The starting design is a nanobody of 125 residues, modelled against subunit F of the A-type ATP synthase from a Candidatus Bathyarchaeota archaeon. Every structure and binding outcome described here comes from computer prediction, not from measurement.

Target sequence: MGKIAIVADQDTAMLFKLGGIRHTYAVRSQEEVEKVIKEIVEGGDFSVLILMERFAEVVQPLLTRMMKTQKYPIAITIPDRKGPIEKEVDPVFEIIKEALGVELKIKKKG

Starting design: QVQLVESGGGVVQTGDSLMLSCTVSGHISSTYVVGWFRQTPRKQREFVAAIRWSSTYAIYGNSVKGRFTVSRDNAKNMVYLRMNSLKPEDTAVYFCAVNLRRILQWPQEEIYNYWGQGTQVTVSS

Modelled complex:
Amino acid sequence: MGKIAIVADQDTAMLFKLGGIRHTYAVRSQEEVEKVIKEIVEGGDFSVLILMERFAEVVQPLLTRMMKTQKYPIAITIPDRKGPIEKEVDPVFEIIKEALGVELKIKKKG
Amino acid sequence: QVQLVESGGGVVQTGDSLMLSCTVSGHISSTYVVGWFRQTPRKQREFVAAIRWSSTYAIYGNSVKGRFTVSRDNAKNMVYLRMNSLKPEDTAVYFCAVNLRRILQWPQEEIYNYWGQGTQVTVSS
């Protein structure tokens, strides 16, 4: 089972780190997002990459160019945070569970 | 639960245009992505194009970029693939599919949950 990474704003990244996600990346700019995504795709054994939805338009073209035959990591977005951090975690956790289910299906085929 | 039905396939000549339709029925969310794939008898399924239900953002396979356009009409629950400057190598069965998750790797067929039955497009010389 490969690693899970999350790329988010400082507060969201901290929340998931406290929740047990070992590889959290706090980013503040488009340039930081692109740099971190390249590191995660090229350098790690990541199975799942989680990112804030607002980064999707920057990240999606990059992933398309980088991942010609590479099927991992599976990149999935979570909604941008709109309220208290505590209330946002449960819906995001369900999204992460769903991503892990897709990863298993890809591994069974490969 | 989502169902997809393709239509608009047929036989055309090199250089012609053709528009395929994908009728999407069932519950549809703004986060869904509809993709077009094509299959020839001797090759694995190839990604053609995809579009998010809630936006105009689309991505295209390299072999069709600049010639094909994907679009949607949410009021009619339809996604379209307009194919211009058709070539014999575009001959295939075309499928539409929907990704119900928030996954960004739209070219990966494994992320798509439901598939249509396909429509044949044949481009003669």

Residues are numbered sequentially along each chain, not by an antibody scheme. The binder lays its CDR3 loop along a target strand running from I74 to I78, with helices on either side. The backbones of binder R102 and L104 hydrogen bond to those of target T77 and A75, while binder Q105 hydrogen bonds to the backbone of P73 and A75. The L104 side chain nestles among target L51, A56, Q60 and L63, and binder I103 lies against target I74, I76 and V102.

Around this core, binder W106 and the CDR2 residue Y57 rest on target Q60, and binder R102 forms a salt bridge with target E53. Along the other helix, binder R101 touches target E98 and V102, near K105, and binder E110 meets target I106 and K109.

The first candidate combines R101Y, R102K, I103W and E110S, and predicted binding is sharply reduced relative to the start. No dependable pose emerges, so there are no new contacts to read. Tryptophan may be too bulky for the spot I103 fills, and lysine may not reproduce the contacts of R102, but the edits cannot be judged separately.

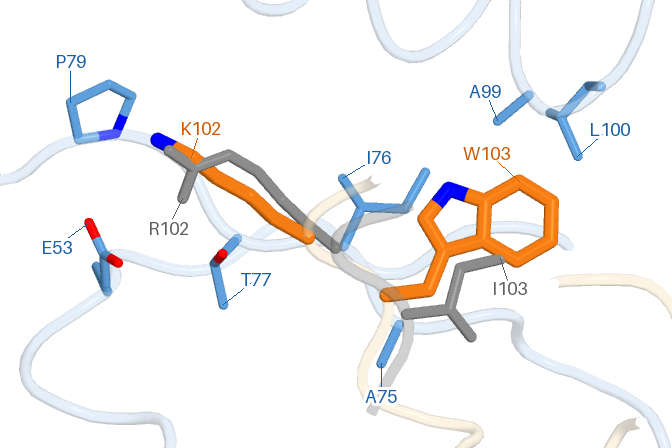
R102K and I103W near target E53, I76, T77 and P79, with old side chains in gray, new ones in orange and target residues in blue. The close-ups each come from a single predicted structure, whose polar contacts are dashed; the discussion ignores those that don't recur across predictions.

The Q105R candidate seems, in the model, to bind far less strongly than the starting design. Glutamine's neutral amide hydrogen bonds to the target backbone at P73 and A75, whereas the arginine version finds no reliable placement. A longer, charged side chain probably cannot make the same close fit to the strand.

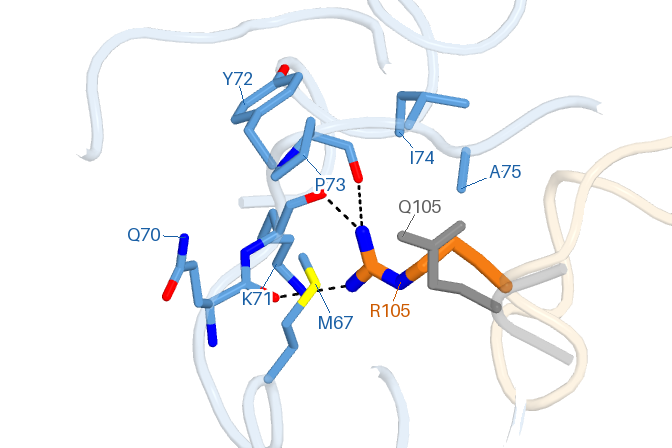
Q105R beside target K71, P73, I74 and A75.

Computed against the starting design, Y57F is flat for binding. The phenylalanine still rests on target Q60 and also touches E57 and P61. The tyrosine hydroxyl therefore appears dispensable, but removing it earns nothing, and the edit is not kept.

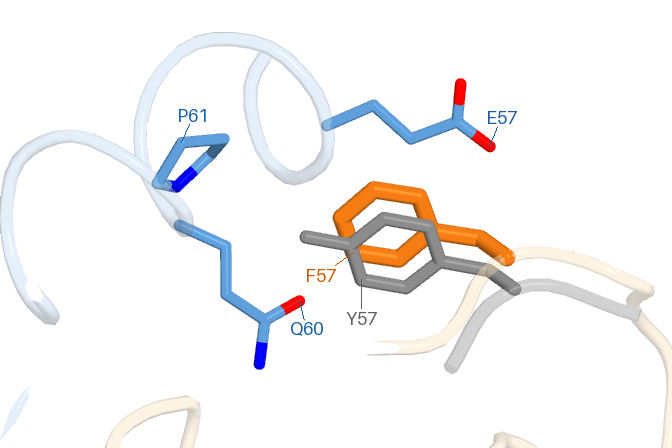
Y57F with target E57, Q60 and P61.

The W106L candidate is dropped, as it is predicted to bind much worse. The binder's tryptophan lies against target Q60, and with leucine in its place the complex cannot be modelled with confidence. Being hydrophobic is evidently not enough here; the broad, flat ring may be what counts.

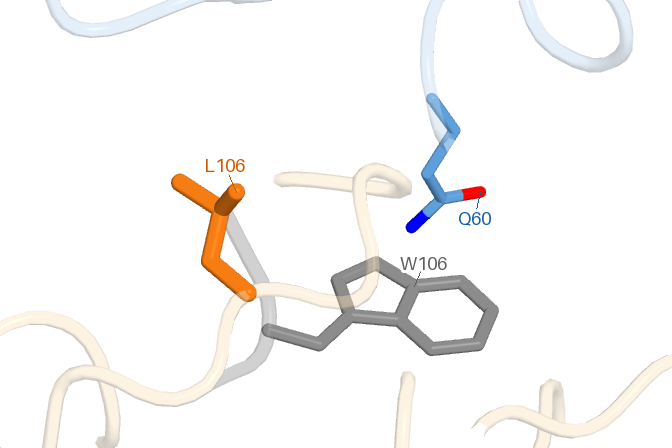
W106L, overlaid on the earlier design's pose, next to target Q60.

With W106S applied, modelled binding is greatly reduced. Serine offers almost none of the surface that tryptophan presents to target Q60, and again no trustworthy pose results. The ring may also support the shape of CDR3, which a list of target contacts would not reveal.

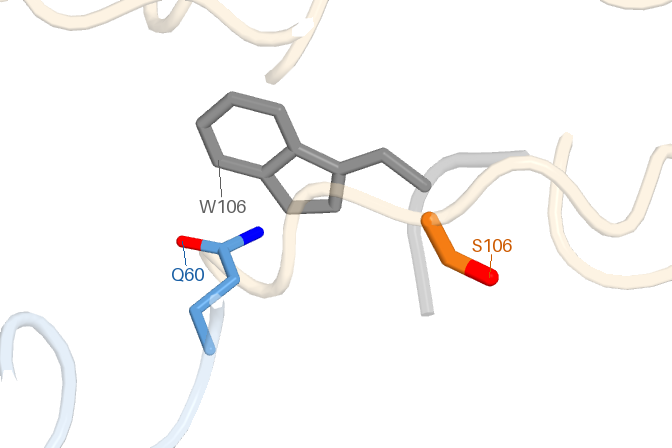
W106S, overlaid on the earlier design's pose, next to target Q60.

A candidate carrying Y57F, I59N, I103V and Q105N is predicted to bind more strongly than the start, and all four edits are carried forward. Binder I59 only grazes target T64, whereas N59 hydrogen bonds to it and lies against Q60. Binder N105 keeps the hydrogen bonds to the P73 and A75 backbone with a shorter amide, and the smaller V103 retains contact with target I76.

Elsewhere, binder R52 gains a salt bridge with target E53, W106 a hydrogen bond to Q60, and P107 a contact with T64, although L104 gives up some packing. Y57F is neutral alone, which suggests the other edits contribute, but none of them can be singled out.

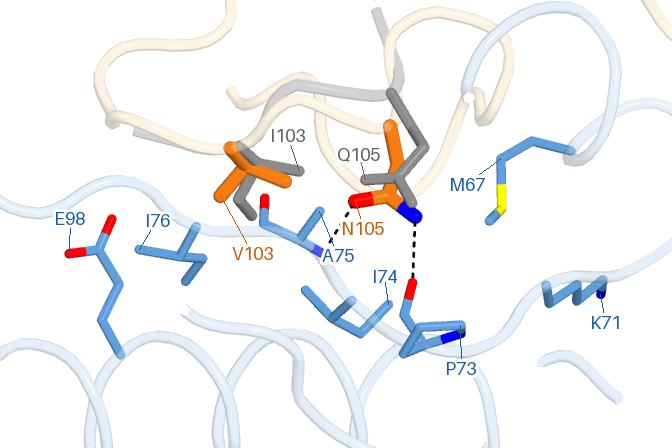
Q105N and I103V along target P73, I74, A75 and I76.

Set against the best design so far, R101G, V103Y, L104I and N105I together compute as strongly negative for binding. The model gives no credible pose. Isoleucine at binder position 105 has no side-chain amide for the target backbone, and glycine at 101 has nothing to lay against target E98. These are plausible costs, but neither is isolated.

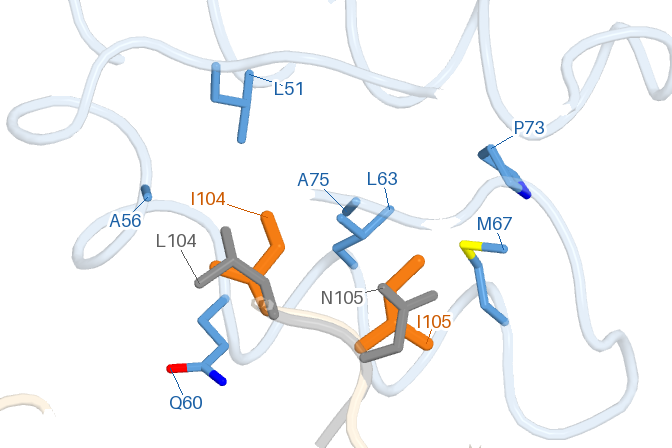
L104I and N105I among target L51, A56, L63, P73 and A75.

The T56G candidate is a keeper, with better predicted binding, and becomes the best design so far. Neither threonine nor glycine at this CDR2 position makes steady contact with the target. Instead, binder N59 gains a hydrogen bond to target Q60 and touches P61, and L104 reaches target V59, while a few contacts with Q60 and T64 fade. Glycine's backbone freedom may let the loop settle differently, though the contacts do not clearly explain the gain.

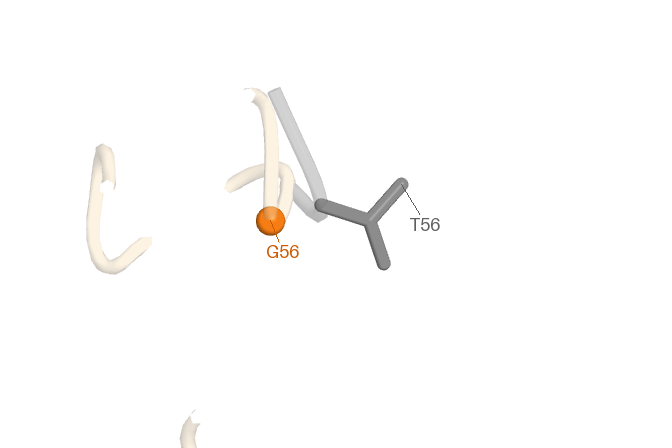
T56G, with no target residue near enough to be drawn.

With F57L, V103E, L104E and P107L applied, binding is expected to fall steeply. Binder E104 keeps the backbone pairing with target A75 but loses the leucine's contacts with L51 and V59, and E103 only brushes the strand. The new leucines still touch the target helix, but binder R52 loses its salt bridge with E53. Placing carboxylates against hydrophobic surface is a likely penalty, although the edits are confounded.

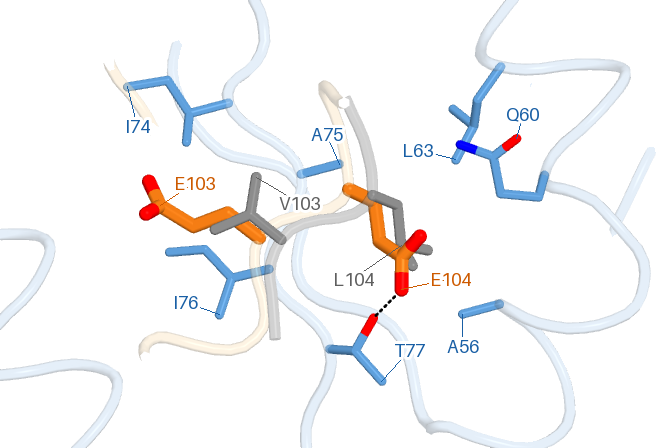
L104E and V103E near target A56, Q60, I74, A75, I76 and T77.

The R101D candidate seems, by prediction, to bind more strongly than the best design so far, and takes its place. The arginine forms a salt bridge with target E98 but also sits close to the positive K105. Aspartate turns that repulsion into a salt bridge with K105 while still touching target V102, which probably accounts for the gain. Binder R52 also picks up target E57, and binder I111 and Y112 engage target I106 and K109, respectively.

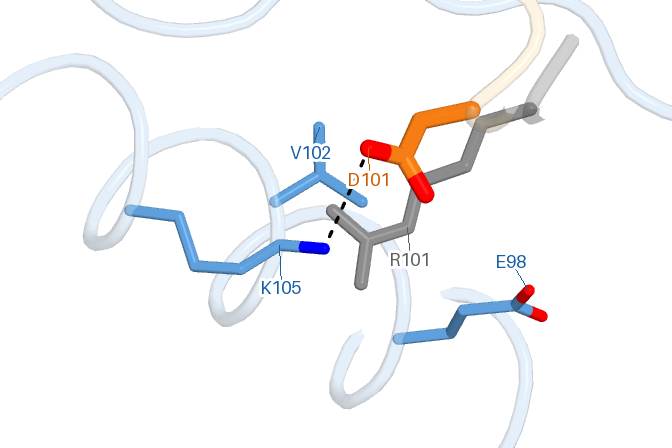
R101D with target E98, V102 and K105.

For W106Q, the computed outcome against the best design so far is heavily negative. Glutamine does hydrogen bond to target Q60, but the ring's packing is gone, binder N59 loses its own hydrogen bond to Q60, and R52 parts from target E57. As with leucine and serine, the inference is that the large aromatic surface is hard to replace.

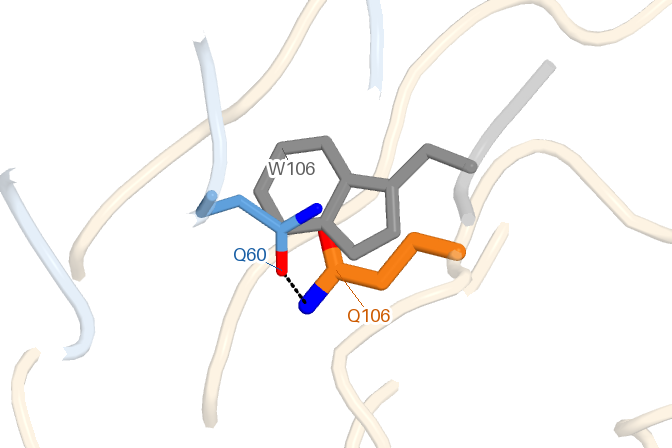
W106Q facing target Q60.

The V103Y candidate is set aside, with weaker predicted binding. Valine touches target I74 and I106, while tyrosine extends across I74, I76, A99 and V102 and hydrogen bonds to the backbone of E98. However, binder D101 loses its hold on target V102 and K105, and N59 its hydrogen bond to Q60. The ring appears to win its own contacts at the expense of others.

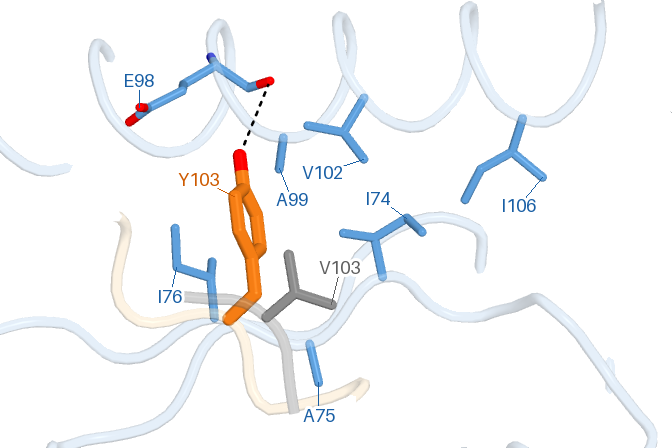
V103Y among target I74, I76, E98, A99, V102 and I106.

With F57R, D101V, L104Y and N105Y applied, predicted binding is severely reduced. The pose shifts: binder Y104 leaves target L51 and V59 for L63, T64 and M67, and Y105 trades the hydrogen bonds to the strand for contact with M67 and K68. Binder R57 makes no lasting contact, V101 cannot form a salt bridge with target K105, and R52 loses its acidic partners. Any of these changes could contribute.

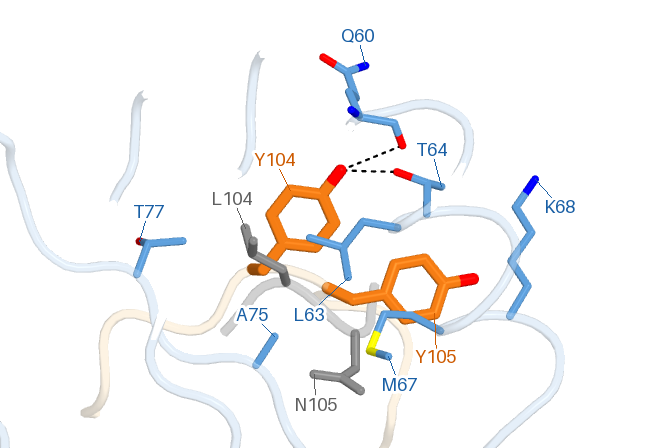
L104Y and N105Y near target Q60, L63, T64, M67, K68 and A75.

The L104I candidate seems, in the model, to bind about as strongly as the best design so far, and is not adopted. Isoleucine preserves the backbone pairing with target A75 and the contacts with L51, A56 and V59, exchanging T77 for Q60, L63 and A75. The pocket apparently accepts either aliphatic shape, so this edit is unlikely to be the sole reason the earlier combination containing it fares badly.

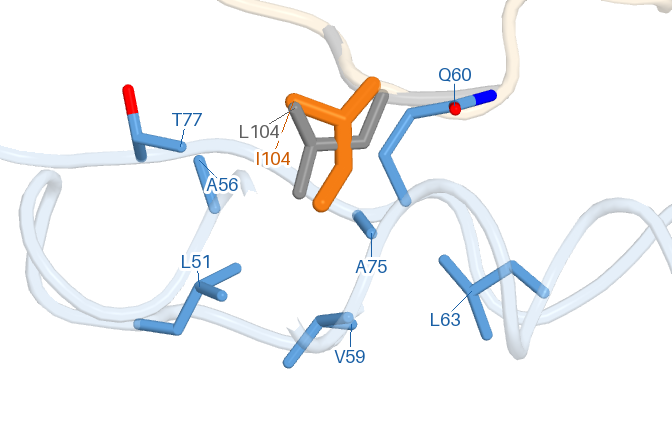
L104I among target L51, A56, V59, Q60, L63 and A75.

Compared with the best design so far, I111Y is computed to be very unfavorable for binding. The binder's isoleucine rests on target I106; tyrosine keeps that contact, adds I74 and V102, and hydrogen bonds to the backbone of K71. Meanwhile, binder Q108 loses its packing on target K71, E110 on K109, and R52 its salt bridge with E57. The larger ring may displace this end of the loop.

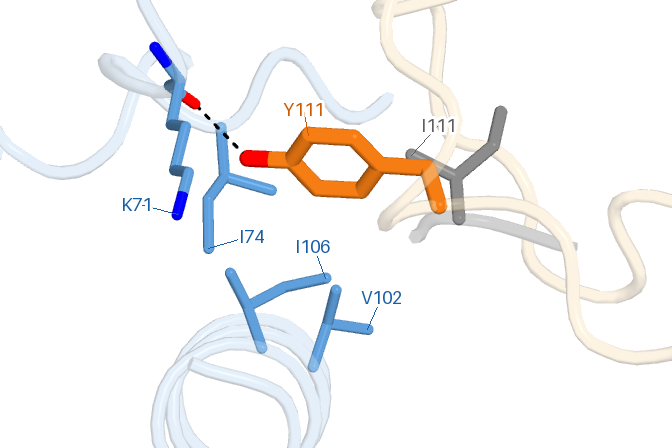
I111Y with target K71, I74, V102 and I106.

The V103F candidate is discarded, as its predicted binding is far worse. Like tyrosine, phenylalanine spreads over target I74, I76, A99 and V102, and binder D101 again loses its salt bridge with K105. This time D101 also ends up near the like-charged target E98. That repulsion, together with the absence of tyrosine's hydrogen bond, may explain the greater loss.

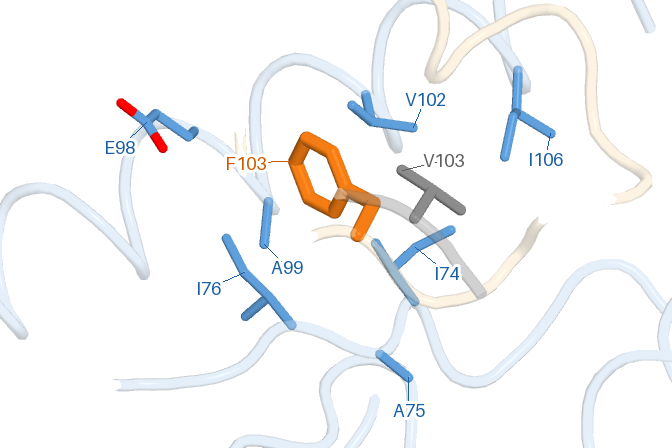
V103F among target I74, I76, E98, A99, V102 and I106.

The best design overall carries T56G, Y57F, I59N, R101D, I103V and Q105N. It is predicted to bind far better than the start, with a confidently modelled interface.

Final design: QVQLVESGGGVVQTGDSLMLSCTVSGHISSTYVVGWFRQTPRKQREFVAAIRWSSGFANYGNSVKGRFTVSRDNAKNMVYLRMNSLKPEDTAVYFCAVNLDRVLNWPQEEIYNYWGQGTQVTVSS

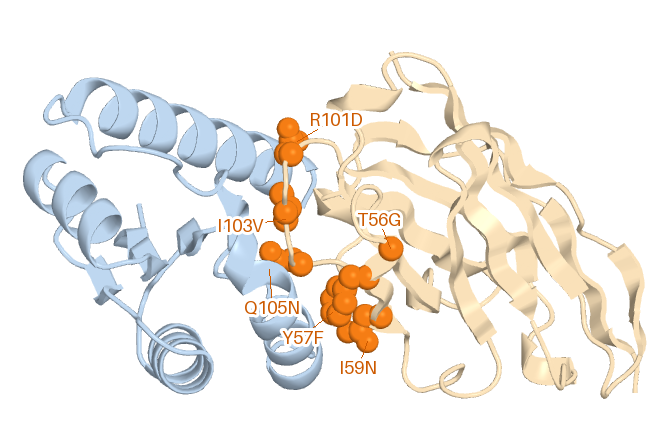
The whole final complex, with the target in pale blue, the binder in pale orange and side chains that differ from the start as orange spheres.

The predictions favor a binder whose CDR3 pairs with the target strand, through the backbone at binder positions 102 and 104 and a neutral amide at 105. They favor leucine or isoleucine at 104 for the pocket lined by target L51, A56 and V59, compact aliphatic residues at binder 103 and 111 against target I74 and I106, and tryptophan at binder 106 over Q60. In CDR2, the preferred design has glycine at 56, an aromatic ring at 57 and asparagine at 59 to hydrogen bond with target Q60.

Around that core, the models favor matched charges: binder D101 with target K105, R102 with E98, R52 with E53 and E57, and E110 with K71. They disfavor aromatic rings at binder 103 or 111, arginine at 105 and smaller replacements for W106. Charged residues at 103 and 104 are also suspect, though tested only in combination. Above all, a side chain that gains contacts can still lower predicted binding when others lose theirs.